# Fitting a nanobody to a patch of mixed charge and nonpolar surface

How does a binder cover nonpolar surface when charged side chains lie right beside it? Burying hydrocarbon is favorable, but taking water away from a charge is costly unless a partner replaces it. This site on a DUF6894 family protein from Mesorhizobium liriopis poses that problem, mixing aromatic and aliphatic residues with acids and bases.

Target sequence: MPRYFFSEFFNGGRVIDDVGKECASDADARREAVEALVPAALKANADLAGKGAYSIHVTDETGRVLFIATLSVFPLDQETTNA

Starting nanobody: QVQLVESGGGLVQAGDSLRLSCAASGRIESDYVMAWFRQAPGKEREFVAAIEWSGDDTYYADSVRGRFTISKDNAKNTVNLRMNSLKSEDTAIYYCAAGENTGLPARIKPENFDYWGQGTQVTVSS

The two are predicted to dock like this:
């Protein structure tokens, strides 16, 4: 089965995956990343109240990025309300 | 609380096979991952293989991929590591560990595991 790598990128750090996981297809690897997104974001940076984004980059064995799954939280700017 | 006990280590020759077993006492949470780590003299503890407790997803270090097979028996509360085609580089103390599953292979690191066994020595002679 093809092997995929799930590296994490967020404000304040990154975690590079050099272990990988065998998935039956690109679609299965995408599903794995989406399923992991929220729990992993909470563990990496529990407070996303600032302008924060947490991303998982899914790459193949050649290092090519196939998918990026991103969780973002953006505060509304109350100073520019009505603009 | 979970206690982990490894067994099956020993002295073998290169090319031999060996089977390690890890017996858990107490309840393993369904969202845990069970893993084998190893530590050779003068080196840091390194990942070998892992298996999700509620599911069949498995993970292997490149150095053991295709040679080692991790398996589990939830009813017996055990995790096993079948080691084929052993090399002198496989000589180490092998530890069973349990920790919270994140679904991400990069998080299978010693600092993320809550429970550890005492270790079992595997020595592979040439």
């Amino acid at each position: 089965m093809p092997r995929y790598f799930f590296s994490e990128f967020f404000n304040g750090g990154r975690v590079i995956d050099d272990v990988g996981k065998e998935c039956a297809s690109d679609a299965d690897a995408r599903r794995e990343a989406v399923e992991a997104l929220v729990p992993a974001a909470l563990k990496a940076n529990a407070d996303l109240a600032g302008k924060g984004a947490y991303s998982i980059h899914v790459t193949d064995e050649t290092g090519r990025v196939l998918f990026i799954a991103t969780l973002s939280v953006f505060p509304l700017d109350q100073e520019t309300t009505n603009a | 609380q979970v206690q982990l006990v490894e067994s099956g280590g020993g002295l073998v020759q290169a090319g031999d096979s060996l089977r390690l077993s890890c017996a858990a006492s107490g309840r393993i949470e369904s969202d845990y991952v069970m893993a084998w780590f190893r530590q050779a003299p003068g080196k840091e503890r390194e990942f070998v293989a892992a298996i999700e407790w509620s599911g069949d997803d498995t993970y292997y270090a490149d150095s053991v991929r295709g040679r080692f097979t991790i398996s589990k028996d939830n009813a017996k509360n055990t995790v096993n590591l079948r080691m084929n085609s052993l090399k002198s580089e496989d000589t180490a103390i092998y530890y069973c560990a349990a920790g919270e599953n994140t679904g991400l292979p990069a998080r299978i690191k010693p600092e993320n595991f809550d429970y550890w066994g005492q270790g079992t020595q595997v020595t592979v002679s040439s």

All structures and binding effects here are computed predictions, not experimental measurements.

At the start, the binder's CDR3 loop lays L104 and P105 around the target's F6, while binder E100 and R107 form salt bridges with target K43 and E8, respectively. CDR2 gathers around target K21, and the framework reaches target R3, V19 and E22. Each mutant is compared with the parent sequence, meaning the best design so far, and its substitutions are kept only if it does better.

## 1. E100N, P105H, A106E

Predicted affinity falls sharply with E100N, P105H and A106E, and the mutant has no reliable placement on the target. These CDR3 substitutions remove the salt bridge to target K43, replace the proline resting against target F6, D17, V19 and G20, and put an acid beside target D17. Any of them could be costly.

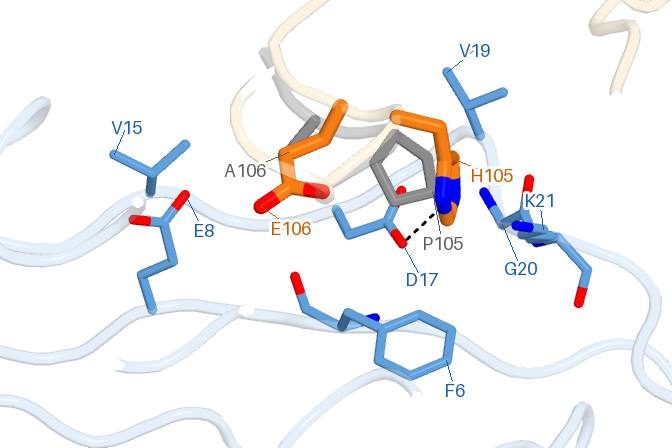
P105H and A106E near target F6, D17 and V19, with old side chains gray, new ones orange and target residues blue. Only one of the repeated predictions is pictured each time, with dashes for its possible hydrogen bonds; the description keeps to bonds found in a majority of the models.

## 2. L104E, A106V, R107E

Relative to the parent sequence, L104E, A106V and R107E make the modelled interaction far weaker, with no dependable structure. Binder L104 normally lies among target F6, E8, A36, A40 and I56, R107 pairs with that E8, and A106 meets target D17. Two new acids near target E8 probably replace attraction with repulsion.

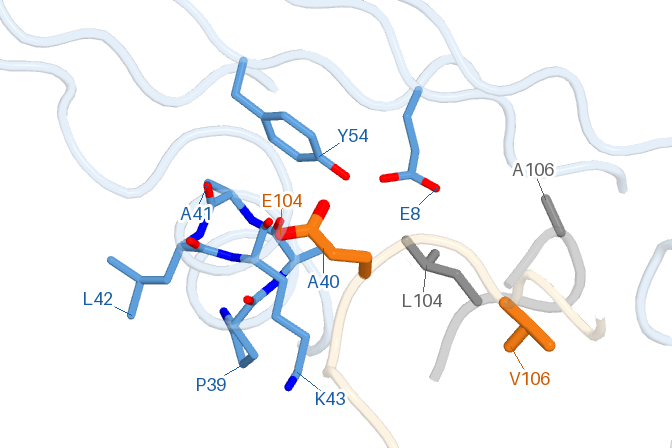
L104E and A106V, overlaid on the parent's pose, with target E8, A40 and K43.

## 3. D57R, T102W

D57R and T102W leave the binder's predicted hold tighter, and this mutant becomes the parent sequence. In CDR2, D57 pairs with target K21 but sits near the like charge of target E32. Arginine reverses the arrangement, bridging to E32 while lying against K21, and adds a hydrogen bond to the target's E22 backbone. In CDR3, tryptophan keeps threonine's contact with target K43 and extends to A40 on the helix.

Elsewhere, binder Y59 gains contact with target V19, and the binder's G103 backbone hydrogen-bonds to target K21. That lysine loses its polar bonds to binder E52 and Y59, and binder R65 loses its bridge to target E22. The new charge pairing, the broader ring or both may outweigh those losses.

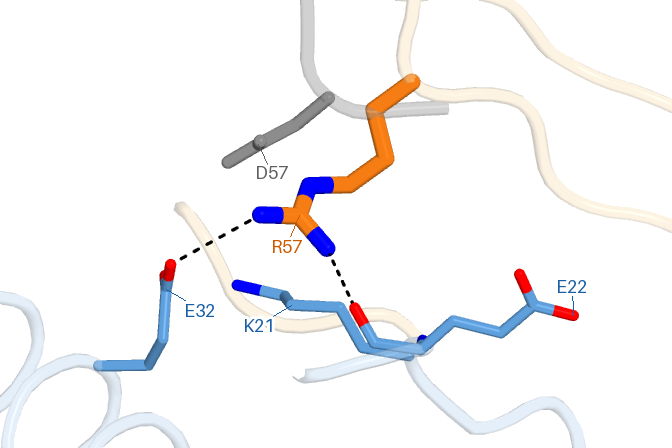
D57R with target K21, E22 and E32.

## 4. Y59L, P105G, A106V

Carrying Y59L, P105G and A106V, the binder is severely impaired in predicted binding, and its position is uncertain. In the parent, Y59 of CDR2 and P105 both cover target V19 and K21. Losing both rings probably strips away packing and loosens CDR3, while valine adds bulk beside target D17.

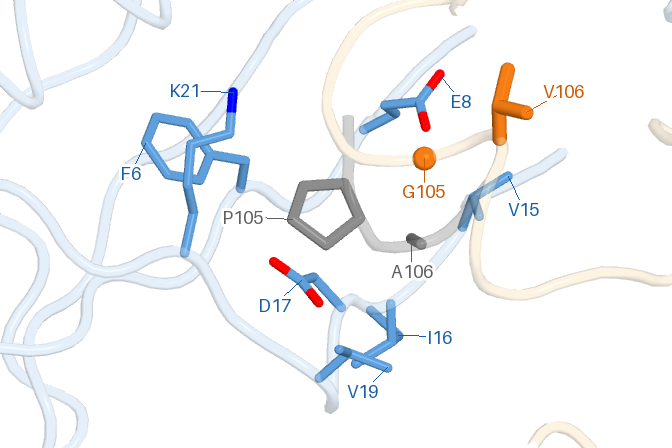
P105G and A106V, overlaid on the parent's pose, with target F6, D17 and V19.

## 5. Y59A, G103S, R107I

Computed affinity drops steeply with Y59A, G103S and R107I, and no clear complex emerges. Alanine is unlikely to span target V19 and K21 as tyrosine does, and isoleucine cannot form a salt bridge with target E8. Serine may also disturb the backbone that bonds to target K21.

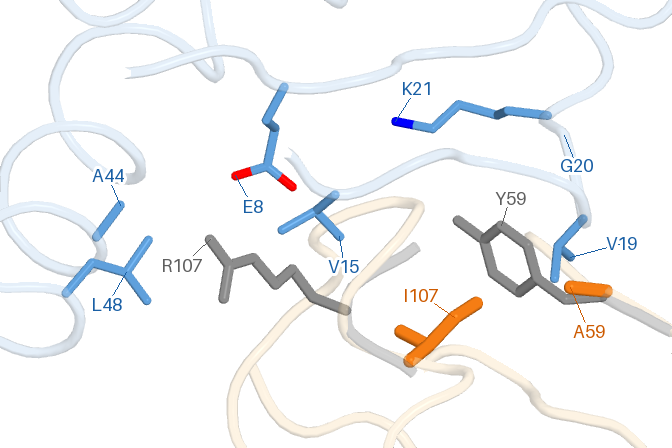
Y59A and R107I, overlaid on the parent's pose, with target E8, V19 and K21.

## 6. Y59F, E100R, R107H

Against the parent sequence, Y59F, E100R and R107H make the predicted interaction much weaker, leaving its geometry unresolved. Phenylalanine retains a ring for target V19 and K21, so suspicion falls on the charges. Arginine would face the positive K43 of the target, and mostly neutral histidine is a poor substitute partner for target E8.

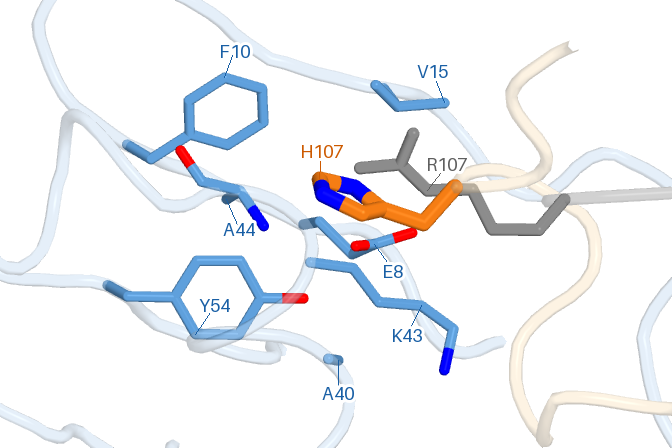
R107H with target E8, F10 and V15.

## 7. Y59F, L104P

Y59F and L104P leave the modelled hold far looser, with no trustworthy bound arrangement. Proline lacks leucine's reach toward target F6, A36 and I56, and it constrains the backbone. That seems the likelier cause, although the loss of the tyrosine hydroxyl is not tested alone.

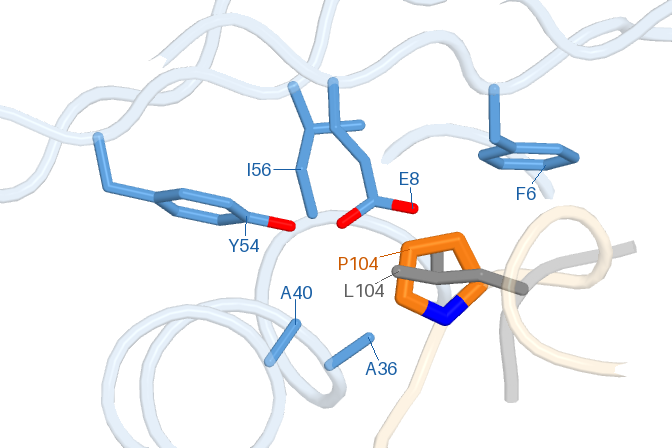
L104P with target F6, A36 and I56.

## 8. R57M, L104I

With R57M and L104I, the binder is impaired in predicted binding. Methionine still lies against target K21 but gives up the bonds to target E22 and E32. Isoleucine keeps target F6 and E8 but loses A36 and I56, suggesting that branching matters as well as hydrophobicity. Binder G103 and R65 also lose hydrogen bonds, and W102 slips off target A40, though R107 gains packing against target E8.

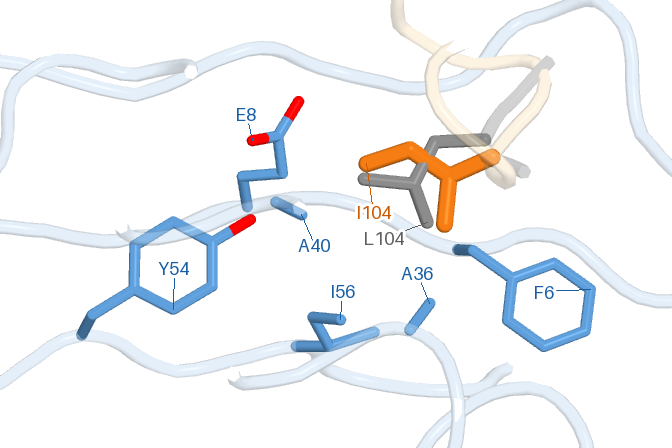
L104I with target F6, E8, A36 and I56.

## 9. W102D, A106Y, R107N

Expected affinity is far lower with W102D, A106Y and R107N, and the binder cannot be placed with confidence. Aspartate removes the broad ring over target A40 and K43, asparagine removes the charge that pairs with target E8, and tyrosine may crowd target D17.

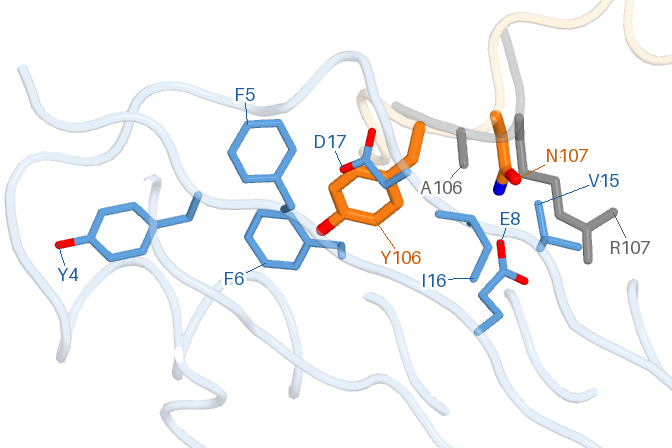
A106Y and R107N, overlaid on the parent's pose, with target E8, V15 and D17.

## 10. W102E, P105Q

Relative to the parent sequence, W102E and P105Q make the computed interaction far weaker, without a settled binding mode. Glutamate could in principle pair with target K43, but both substitutions trade rings for flexible polar chains. Packing probably suffers at the target's helix, around its F6 and V19, or both.

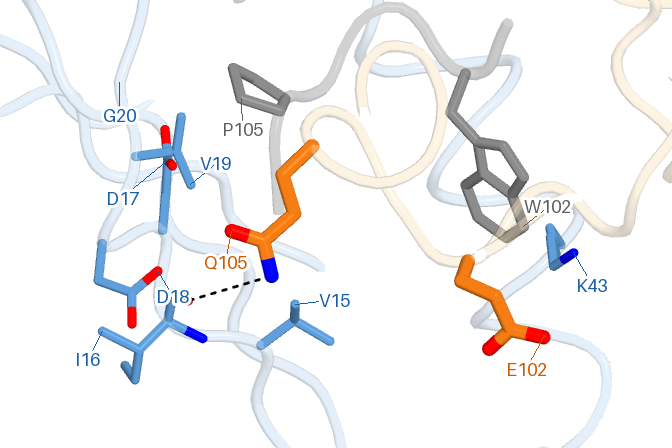
P105Q and W102E with target D17, V19 and K43.

## 11. N101Y, A106G, K109R

N101Y, A106G and K109R leave the predicted hold tighter, and all three CDR3 substitutions join the parent sequence. Their own contacts do not explain the gain. N101 only grazes target K43, and tyrosine finds no lasting partner. Glycine exchanges alanine's packing against target D17 for glancing contact with target V15, I16 and D17. Arginine, like lysine, brushes target V15, and now I16 too.

The benefit may be indirect: binder W102 now rests against target P39, and binder R107 against target V15. Glycine might let the loop settle differently, but no single substitution can take the credit.

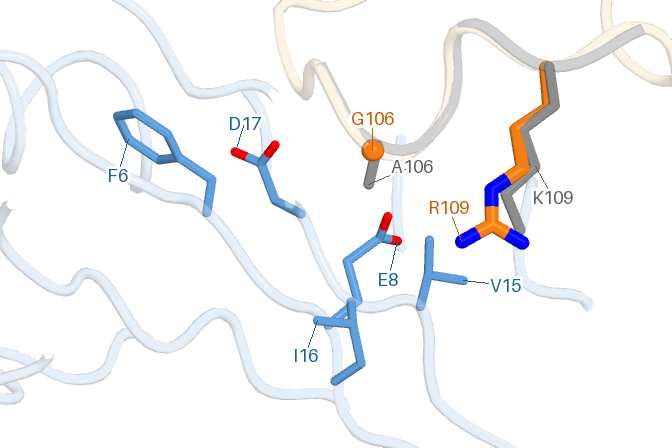
A106G and K109R with target V15, I16 and D17.

## 12. L104I, G106K

Carrying L104I and G106K, the binder is greatly impaired in modelled binding and finds no reliable position. Isoleucine may again fall short of target A36 and I56. Lysine might seem a match for target D17, but a long side chain may not fit where glycine sits.

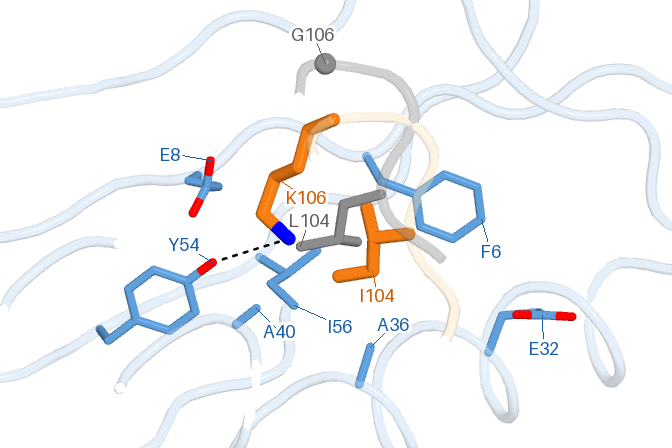
L104I and G106K with target F6, E8, A36 and I56.

## 13. R57T, L104E

Predicted affinity plunges with R57T and L104E, leaving no credible complex to inspect. Threonine cannot reproduce arginine's bridge to target E32. Glutamate would bring a charge among target F6, A36 and I56, with the acidic E8 alongside, which is probably expensive.

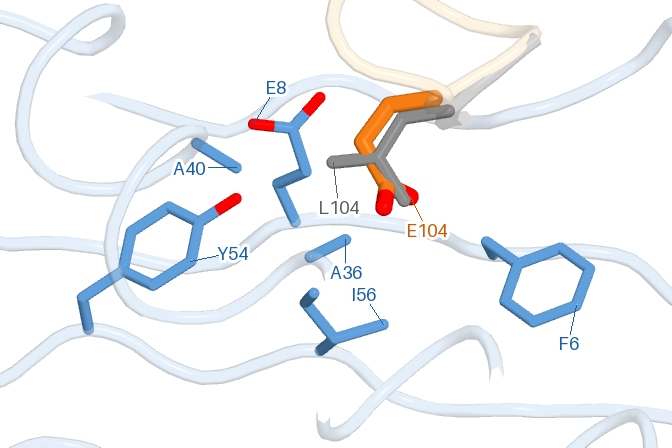
L104E with target F6, E8 and I56.

## 14. G103A, P105L

Compared with the parent sequence, G103A and P105L make the predicted interaction much weaker. The binder shifts, and its residue 103 loses the backbone bond to target K21. Leucine keeps target F6 but abandons the target's D17 to K21 loop for E32 and A36.

Binder R107 and R109 find new bridges to target D18 and E8, yet binder R57, Y59 and D62 lose contacts with target K21, V19 and R3, respectively. New salt bridges apparently cannot replace the original fit.

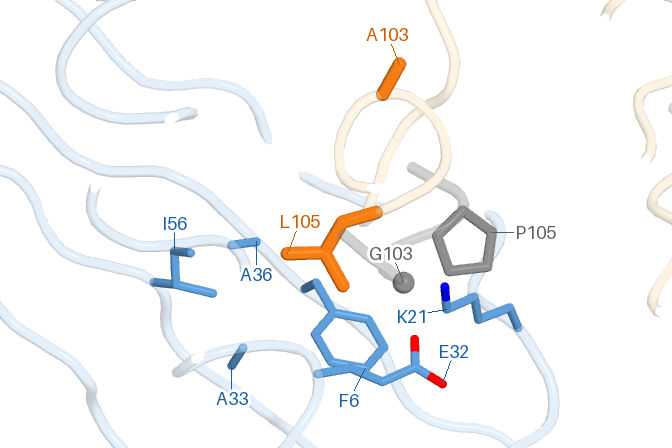
P105L and G103A, with the parent overlaid on the new pose, near target F6, K21, E32 and A36.

## 15. G103Y, N112D

G103Y and N112D leave the computed hold far looser. Tyrosine preserves the backbone bond to target K21 and adds contact with target A36, while CDR3 position 112, previously without a steady partner, now skims target K43. These contacts do not account for the loss; loop strain from replacing glycine is one possibility.

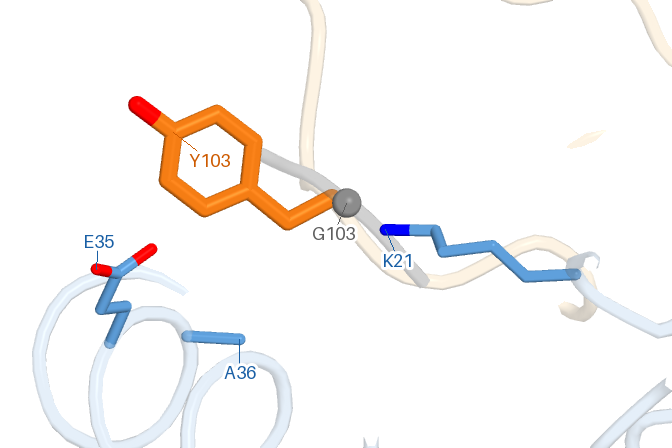
G103Y with target K21, E35 and A36.

## 16. P105D, G106D, R109K

With P105D, G106D and R109K, the binder is heavily impaired in predicted binding, and its placement is unclear. The proline's packing is removed and two acids arrive near target D17, where repulsion is likely. Restoring lysine near target V15 conserves charge and seems a smaller disturbance.

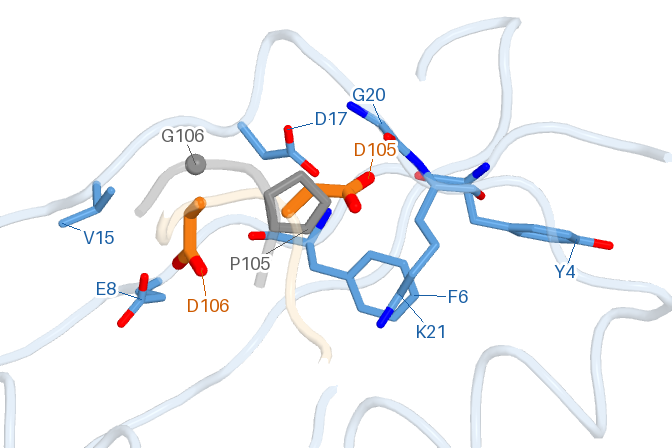
P105D and G106D, overlaid on the parent's pose, with target F6, D17 and K21.

## What this target wants

The best design is mutant 11, which carries D57R, N101Y, T102W, A106G and K109R. It is predicted to bind far better than the starting nanobody, through a confidently modelled interface.

Final sequence: QVQLVESGGGLVQAGDSLRLSCAASGRIESDYVMAWFRQAPGKEREFVAAIEWSGDRTYYADSVRGRFTISKDNAKNTVNLRMNSLKSEDTAIYYCAAGEYWGLPGRIRPENFDYWGQGTQVTVSS

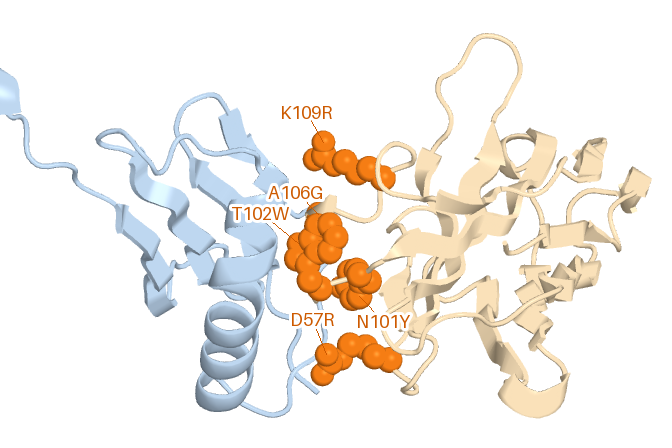
The final complex, with the target pale blue, the binder pale orange and side chains that differ from the start as orange spheres.

Because every mutant combines substitutions, preferences at single positions are inferences. The predictions favor a CDR3 built around leucine at 104, reaching target F6, A36 and I56, and proline at 105, fitted against the target's D17 to K21 loop. They favor glycine on either side, at 103 and 106, and a broad aromatic at 102 over target P39 and K43.

Around that core, they favor matched charges: binder R107 for target E8, R57 for target E32 and framework D62 for target R3. The rings of binder F47 and Y59 cover target V19. They disfavor acids at binder positions 102 and 104 to 106, a reshaped side chain at 104, replacement of P105 or R107, and added bulk at 103 or 106.